Target, an acylphosphatase from Microbacteriaceae: MHATPSDDTTHRRIRATVHGAVQGVGFRWATAEHATEIGASGWVRNQTDGTVLAEIEGSLEQVDDMIDFLHRGSQFARVDNIDIEELTPDGSAGFTIH

Starting design, an 84-residue minibinder: SKARLERYAFNLLLVAAVYEQKTGNPKYFEEALKLALKVFGSPEEMKKYFAKNAGAMKIYMKNLQVMSPEELKEMAKNYIKKLQ

Folding the sequences together gives this model.
């Protein structure tokens, strides 16, 4: 039985690497818009390898919502796969597009 | 739903405004105004929505500045499709 600060605080941060037809189609915008609407924090950017990289922080429910959103993609993006890595929350606020 | 269409129209106006800011081309903003007036019903209702959503507008406008004209164009076309 061992709880980390993130487990006990109902606060979670992830790094998501999103694969697919996800650049140049408004996916970063759709991600940032959804995060702003639900109150999740973090950022999203295009990577030179064609993926989209996001860091997302919030309550367990907000992060779960964002993961579900990323899997659905937007109406104008095709998401093939998402690699998710758990991070330590850093207390950032707001959601930005880089 | 009406709330979803209102958000789409709000977003389209912002995207189209930034596209015009970057390119000088008002095409999408002119189309956005026509669609938004249908959704909101009047300029007065549109202004109320923007006032209520001023926080989101500030965040969205900052995020839109980093986007290329080409991506803004695709985003505008997508929102127009959703509103038609």
């Amino acid at each position: 039985m061992h709880a980390t600060p993130s487990d006990d605080t109902t606060h979670r941060r992830i790094r998501a690497t999103v694969h697919g037809a996800v650049q140049g189609v408004g996916f970063r915008w759709a991600t940032a818009e959804h995060a702003t609407e639900i109150g999740a924090s973090g950022w999203v950017r295009n990577q030179t390898d064609g993926t989209v990289l996001a860091e997302i922080e919030g309550s367990l429910e907000q992060v779960d919502d964002m993961i579900d959103f990323l899997h659905r993609g937007s109406q104008f993006a095709r998401v093939d796969n998402i690699d998710i890595e758990e991070l330590t929350p850093d207390g950032s606020a707001g959601f930005t597009i880089h | 739903s009406k709330a979803r269409l209102e958000r789409y129209a709000f977003n389209l106006l912002l995207v189209a405004a930034v596209y015009e800011q970057k390119t000088g081309n008002p095409k999408y903003f002119e189309e956005a105004l026509k669609l938004a007036l249908k959704v909101f019903g009047s300029p007065e209702e549109m202004k109320k929505y923007f006032a209520k959503n001023a926080g989101a507008m500030k965040i969205y406008m900052k995020n839109l500045q980093v986007m290329s004209p080409e991506e803004l164009k695709e985003m505008a076309k997508n929102y127009i499709k959703k509103l038609q």

The site centred on a target helix carrying R28, W29, E33, T36 and E37. Around it lay the G24 to G26 loop, another loop bearing Q75 and F76, and the strand from F95 to I97. The binder faced this surface with helices 1, 3 and 4 and the loop joining the last two. Nothing here was measured in a lab: every structure and outcome was a computational prediction.

## Candidate 1: N63Q

Taken on its own, N63Q appeared to strongly disfavor predicted binding relative to the start. Binder N63, on helix 3, had hydrogen-bonded to the backbone of target F95 and I97 while resting against T96 and I97. With glutamine, no reliable complex was predicted. The amide survived, but the extra methylene probably pushed it out of register with the strand.

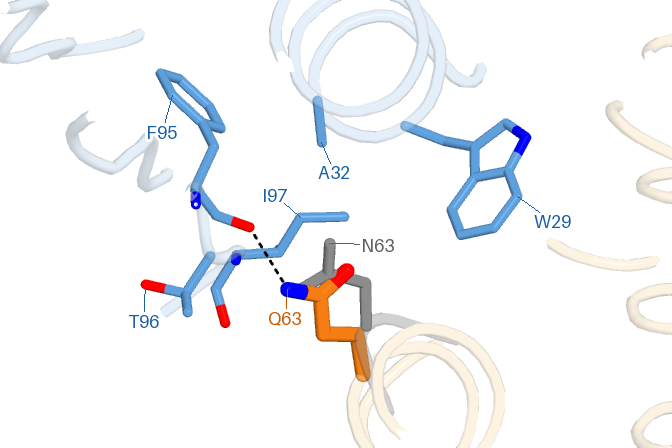
N63Q near target W29, A32 and F95 to I97, with the old side chain in gray, the new one in orange and target residues in blue. Only one of the repeated predictions is pictured each time, with dashes for its possible hydrogen bonds; a bond that most other predictions lack is treated as absent in the text.

## Candidate 2: N11R

The computed binding outlook for N11R was likely negative. On binder helix 1, N11 had touched target W29 and hydrogen-bonded to E33. Arginine made a salt bridge to E33 but left W29. Meanwhile, binder I59 lost target T36, and binder Y60 lost target E33 and T36. The new charge pair apparently did not repay the lost packing.

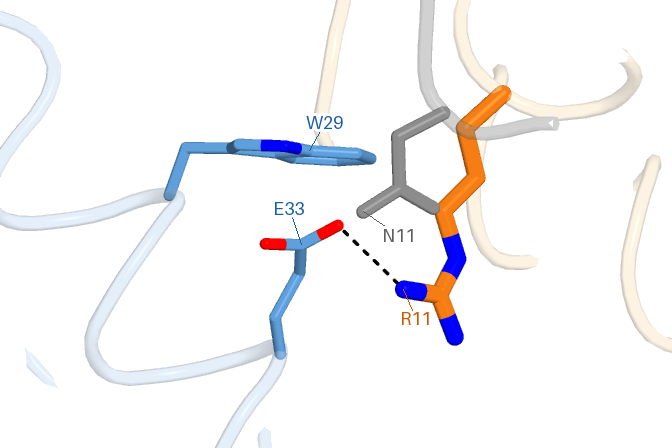
N11R beside target W29 and E33.

## Candidate 3: N63Q and E71L

The variant with N63Q and E71L was modelled as a severely compromised binder. E71, on binder helix 4, had lain against target G24 and G26, hydrogen-bonded to the G26 backbone and formed a salt bridge with R28. Leucine cannot supply those polar interactions. The variant had no dependable placement, but neither did N63Q alone, so the cost of E71L remained unknown.

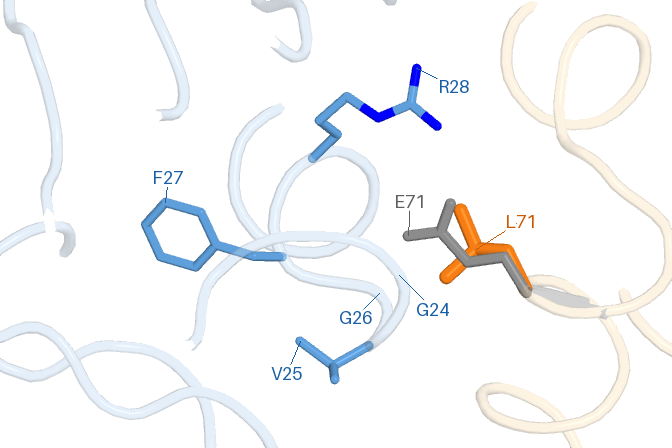
E71L laid onto the earlier design's pose, with target G24 to R28.

## Candidate 4: R7K and Y60R

Taken together, R7K and Y60R appeared neutral for predicted binding, and the start remained the running best. On binder helix 1, lysine preserved the salt bridge to target E37. On helix 3, Y60 had lain across target W29, E33 and T36, whereas arginine kept W29 and paired with E33. Binder V66 gained target H98, while binder I59 lost target T36 and binder N63 lost its bond to target F95. These gains and losses may have cancelled.

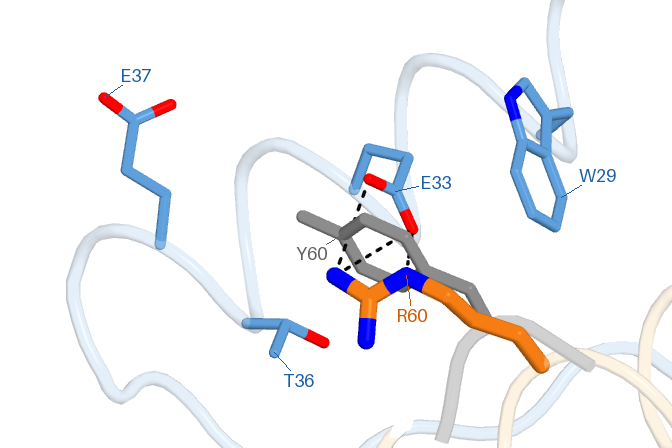
Y60R with target W29, E33, T36 and E37.

## Candidate 5: N63W

For N63W, the predicted binding outlook was strongly negative. No convincing complex emerged once an indole replaced the small amide that had bonded to the target strand. Tryptophan was probably too bulky here and unable to reproduce that hydrogen bonding.

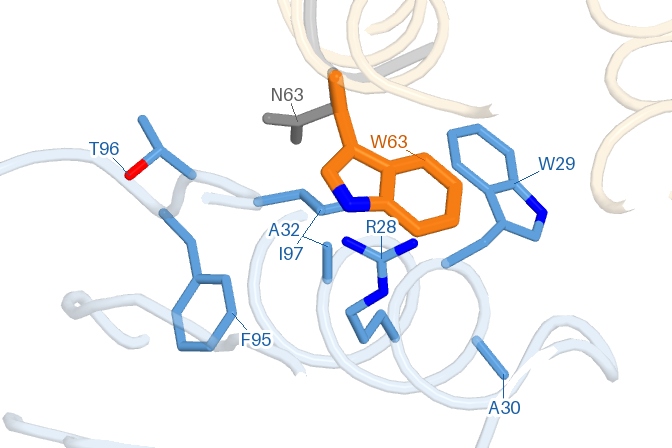
N63W laid onto the earlier design's pose, near target W29, A32 and F95 to I97.

## Candidate 6: M75Y

Variant M75Y behaved in the prediction as a much poorer binder. M75, on binder helix 4, had nestled against target G26 and W29, and the tyrosine version could not be placed with confidence. A large, rigid ring may not fit where the helix approaches that glycine and tryptophan.

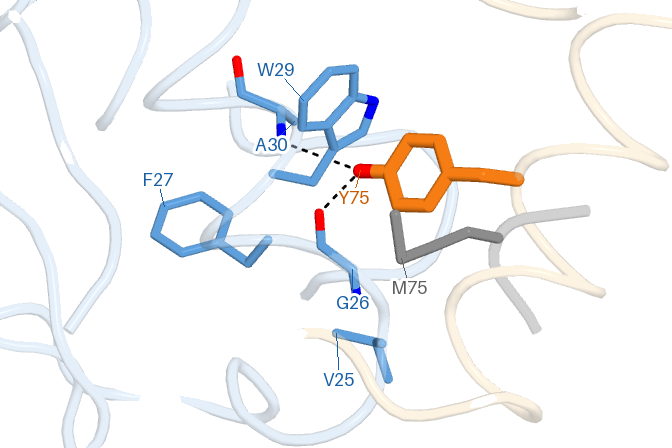
M75Y among target V25, G26, F27, W29 and A30.

## Candidate 7: M75I

By itself, M75I appeared to favor predicted binding, and this design became the running best. Isoleucine met target G26 and W29 just as methionine had, so the contacts alone did not explain the gain. A compact, less flexible hydrophobic side chain may have filled the same space at a lower cost in ordering.

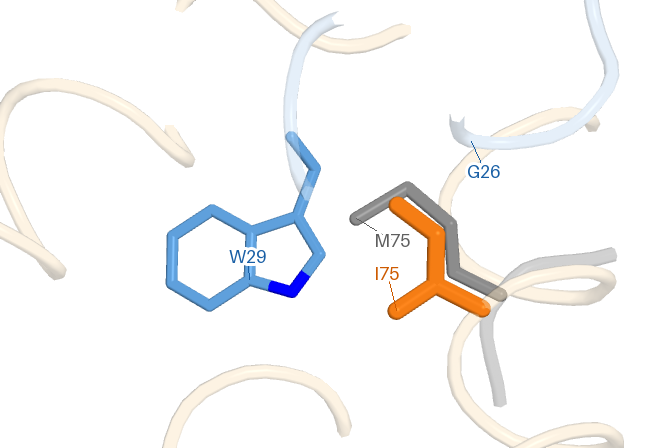
M75I against target G26 and W29.

## Candidate 8: I75L

The modelled binding outlook for I75L was sharply negative against the new running best. Leucine kept target W29 but exchanged G26 for F76. Binder E71 also lost its packing and backbone hydrogen bond at target G26, and binder N11 came away from target W29. Since the two side chains are isomers, the position of the branch probably mattered, perhaps by changing how helix 4 sat on the target loop.

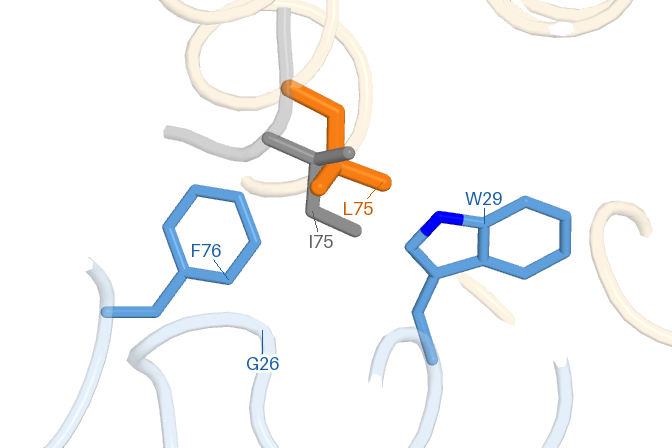
I75L with target G26, W29 and F76.

## Candidate 9: N63V

Variant N63V, built on the M75I design, was predicted to be a badly compromised binder. It yielded no trustworthy arrangement on the target. Valine is close to asparagine in size, but its side chain cannot hydrogen-bond to the backbone of target F95 and I97, which suggested that being small was not enough.

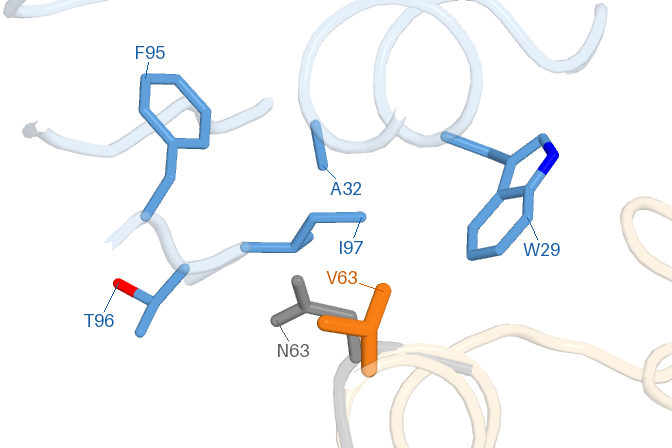
N63V near target W29, A32 and F95 to I97.

## Candidate 10: N11Y and Y79F

As a pair, N11Y and Y79F appeared to weigh heavily against predicted binding. Binder N11 had contacted target W29 and E33, and Y79, on binder helix 4, had hydrogen-bonded to target W29. The variant's placement was uncertain. Added bulk at position 11, the missing hydroxyl at 79, or both could have been responsible.

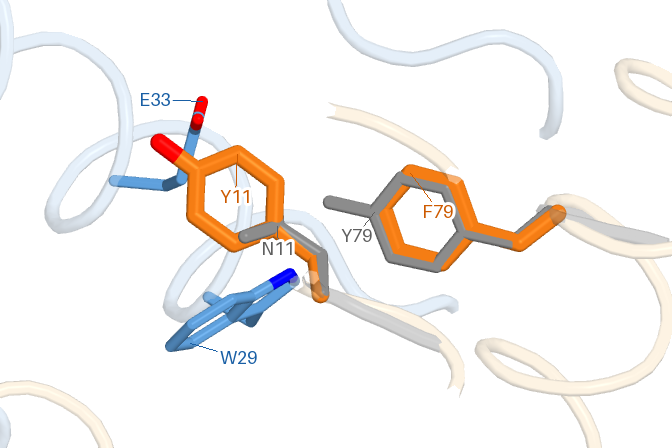
N11Y and Y79F laid onto the earlier design's pose, with target W29 and E33.

## Candidate 11: M67I and E71Q

With M67I and E71Q, the expected binding outlook was very negative. In the running best, binder loop residue M67 leaned on target R28 and W29, while binder E71 engaged target G24, G26 and R28. Isoleucine shortened the reach of the first and glutamine removed the charge of the second. No reliable complex was obtained, and the two effects could not be separated.

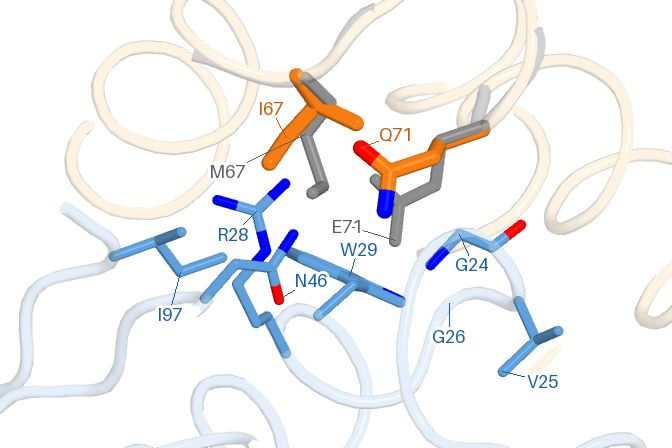
M67I and E71Q laid onto the earlier design's pose, near target G24 to G26, R28, W29 and I97.

## Candidate 12: I75T

Variant I75T was computed to be a far weaker binder. Threonine held on to target W29 but lost G26, and a contact gained between binder K82 and target Q75 did not compensate. Threonine branches like isoleucine but is smaller and polar, so the position seemed to need hydrophobic volume as well as shape.

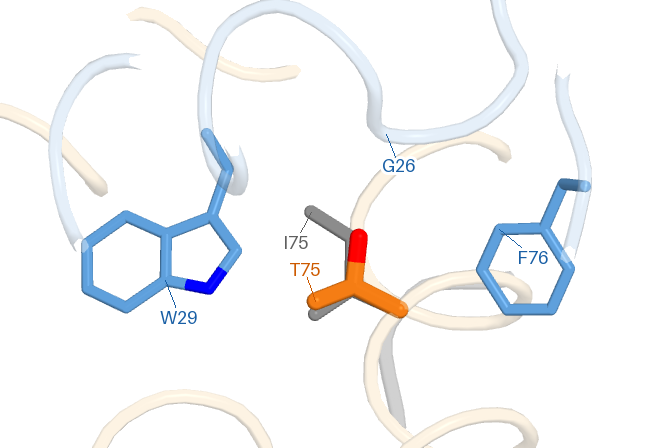
I75T beside target G26, W29 and F76.

## Candidate 13: A56K

On its own, A56K appeared to improve predicted binding, and it joined M75I in the running best. A56, on binder helix 3, had made no consistent contact, whereas lysine reached target E37 to form a salt bridge. Binder R7 also gained a salt bridge to target E33, and binder Y60 a hydrogen bond to target E37. The added positive charge plausibly suited this acidic face of the target helix.

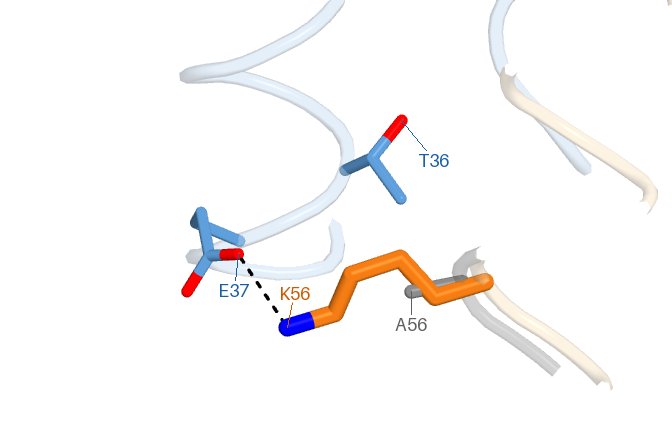
A56K with target T36 and E37.

## Candidate 14: N78G

The predicted binding outlook for N78G was likely neutral, and the mutation was not kept. N78, on binder helix 4, had rested on target F76, while glycine only grazed target Q75. Binder M67 picked up a contact with target R28. Either the asparagine contributed little, or that shift offset its loss.

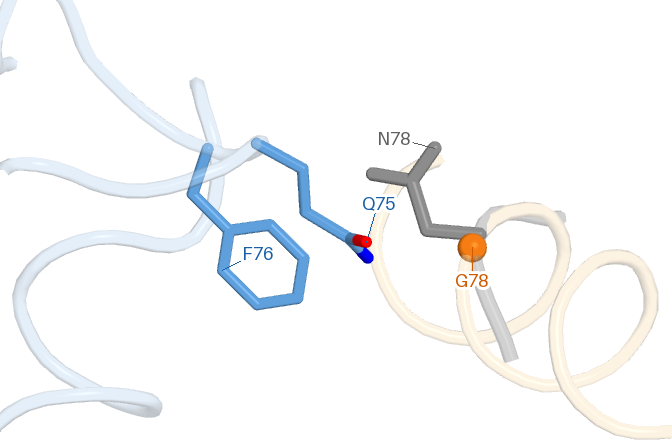
N78G near target Q75 and F76.

## Candidate 15: S68P and E74L

The variant carrying S68P and E74L was modelled as an improved binder and became the running best. Neither original residue had held a steady target contact. L74, on binder helix 4, now settled against target V25 and F76, while P68, in the binder loop, just brushed target R28. Binder M67 gained target I97 and lost W29. Leucine may have helped by covering a hydrophobic patch, and proline by stiffening the loop, but neither was tested alone.

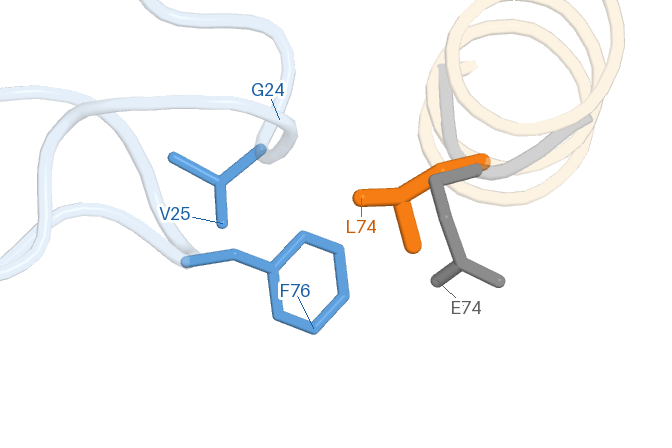
E74L with target G24, V25 and F76.

## Candidate 16: R7N and K56R

In combination, R7N and K56R appeared to greatly disfavor predicted binding, so neither was kept. Binder R7 had paired with target E33 and touched E37, and binder K56 had paired with target E37. The variant found no well-defined position on the target. Losing charge and reach at position 7 was a plausible cause, though the bulkier arginine at 56 could not be ruled out.

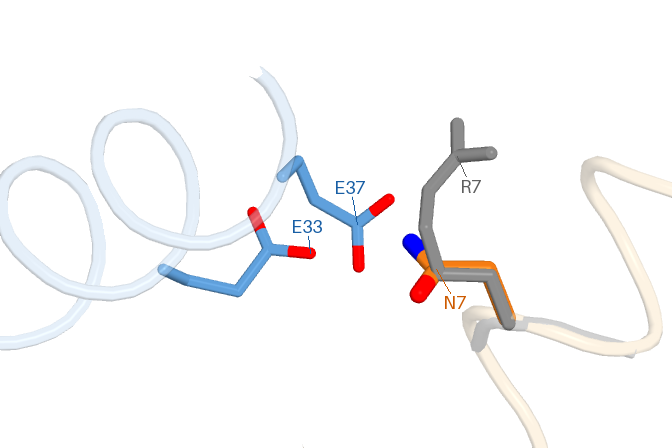
R7N laid onto the earlier design's pose, with target E33 and E37.

## The resulting design and what the target favored

The best design overall carried A56K, S68P, E74L and M75I. It ranked far above the start, and its interface was predicted with confidence.

Final sequence: SKARLERYAFNLLLVAAVYEQKTGNPKYFEEALKLALKVFGSPEEMKKYFAKNAGKMKIYMKNLQVMPPEELKLIAKNYIKKLQ

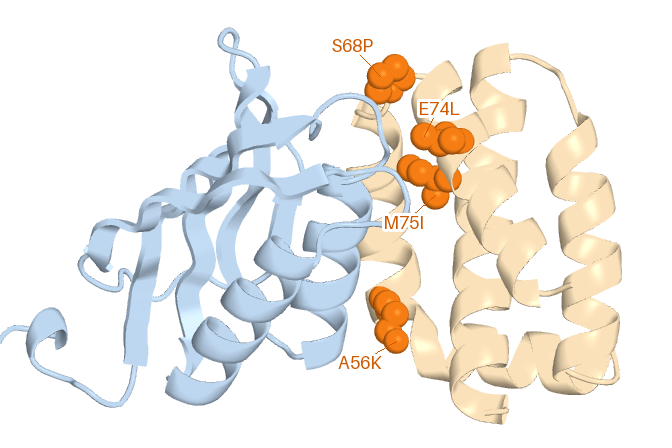
The whole final complex, with the target in pale blue, the binder in pale orange and side chains that differ from the start as orange spheres.

The predictions favored a precise fit at two binder positions. Position 63 wanted asparagine, hydrogen-bonded to the backbone of target F95 and I97, and glutamine, valine and tryptophan all fared far worse. Position 75 wanted a compact hydrophobe against target G26 and W29. Isoleucine outranked methionine there, while leucine, threonine and tyrosine were the ones to avoid.

Opposite target E33 and E37, the predictions favored lysine at binder position 56 and, less certainly, a long basic side chain at 7. Positive charge did not help everywhere, since binder position 11 did better with asparagine than with arginine. Binder L74, facing target V25 and F76, was favored together with proline at binder position 68, whereas binder position 78 tolerated losing its side chain.

The remaining evidence came from paired mutations and was weaker. It supported keeping binder E71 against target G26 and R28, M67 in the binder loop, and binder Y79 bonded to target W29. Overall, the predictions favored a binder that surrounded W29 without crowding it, met the neighbouring strand with a short amide, and offered basic side chains to the acidic helix face.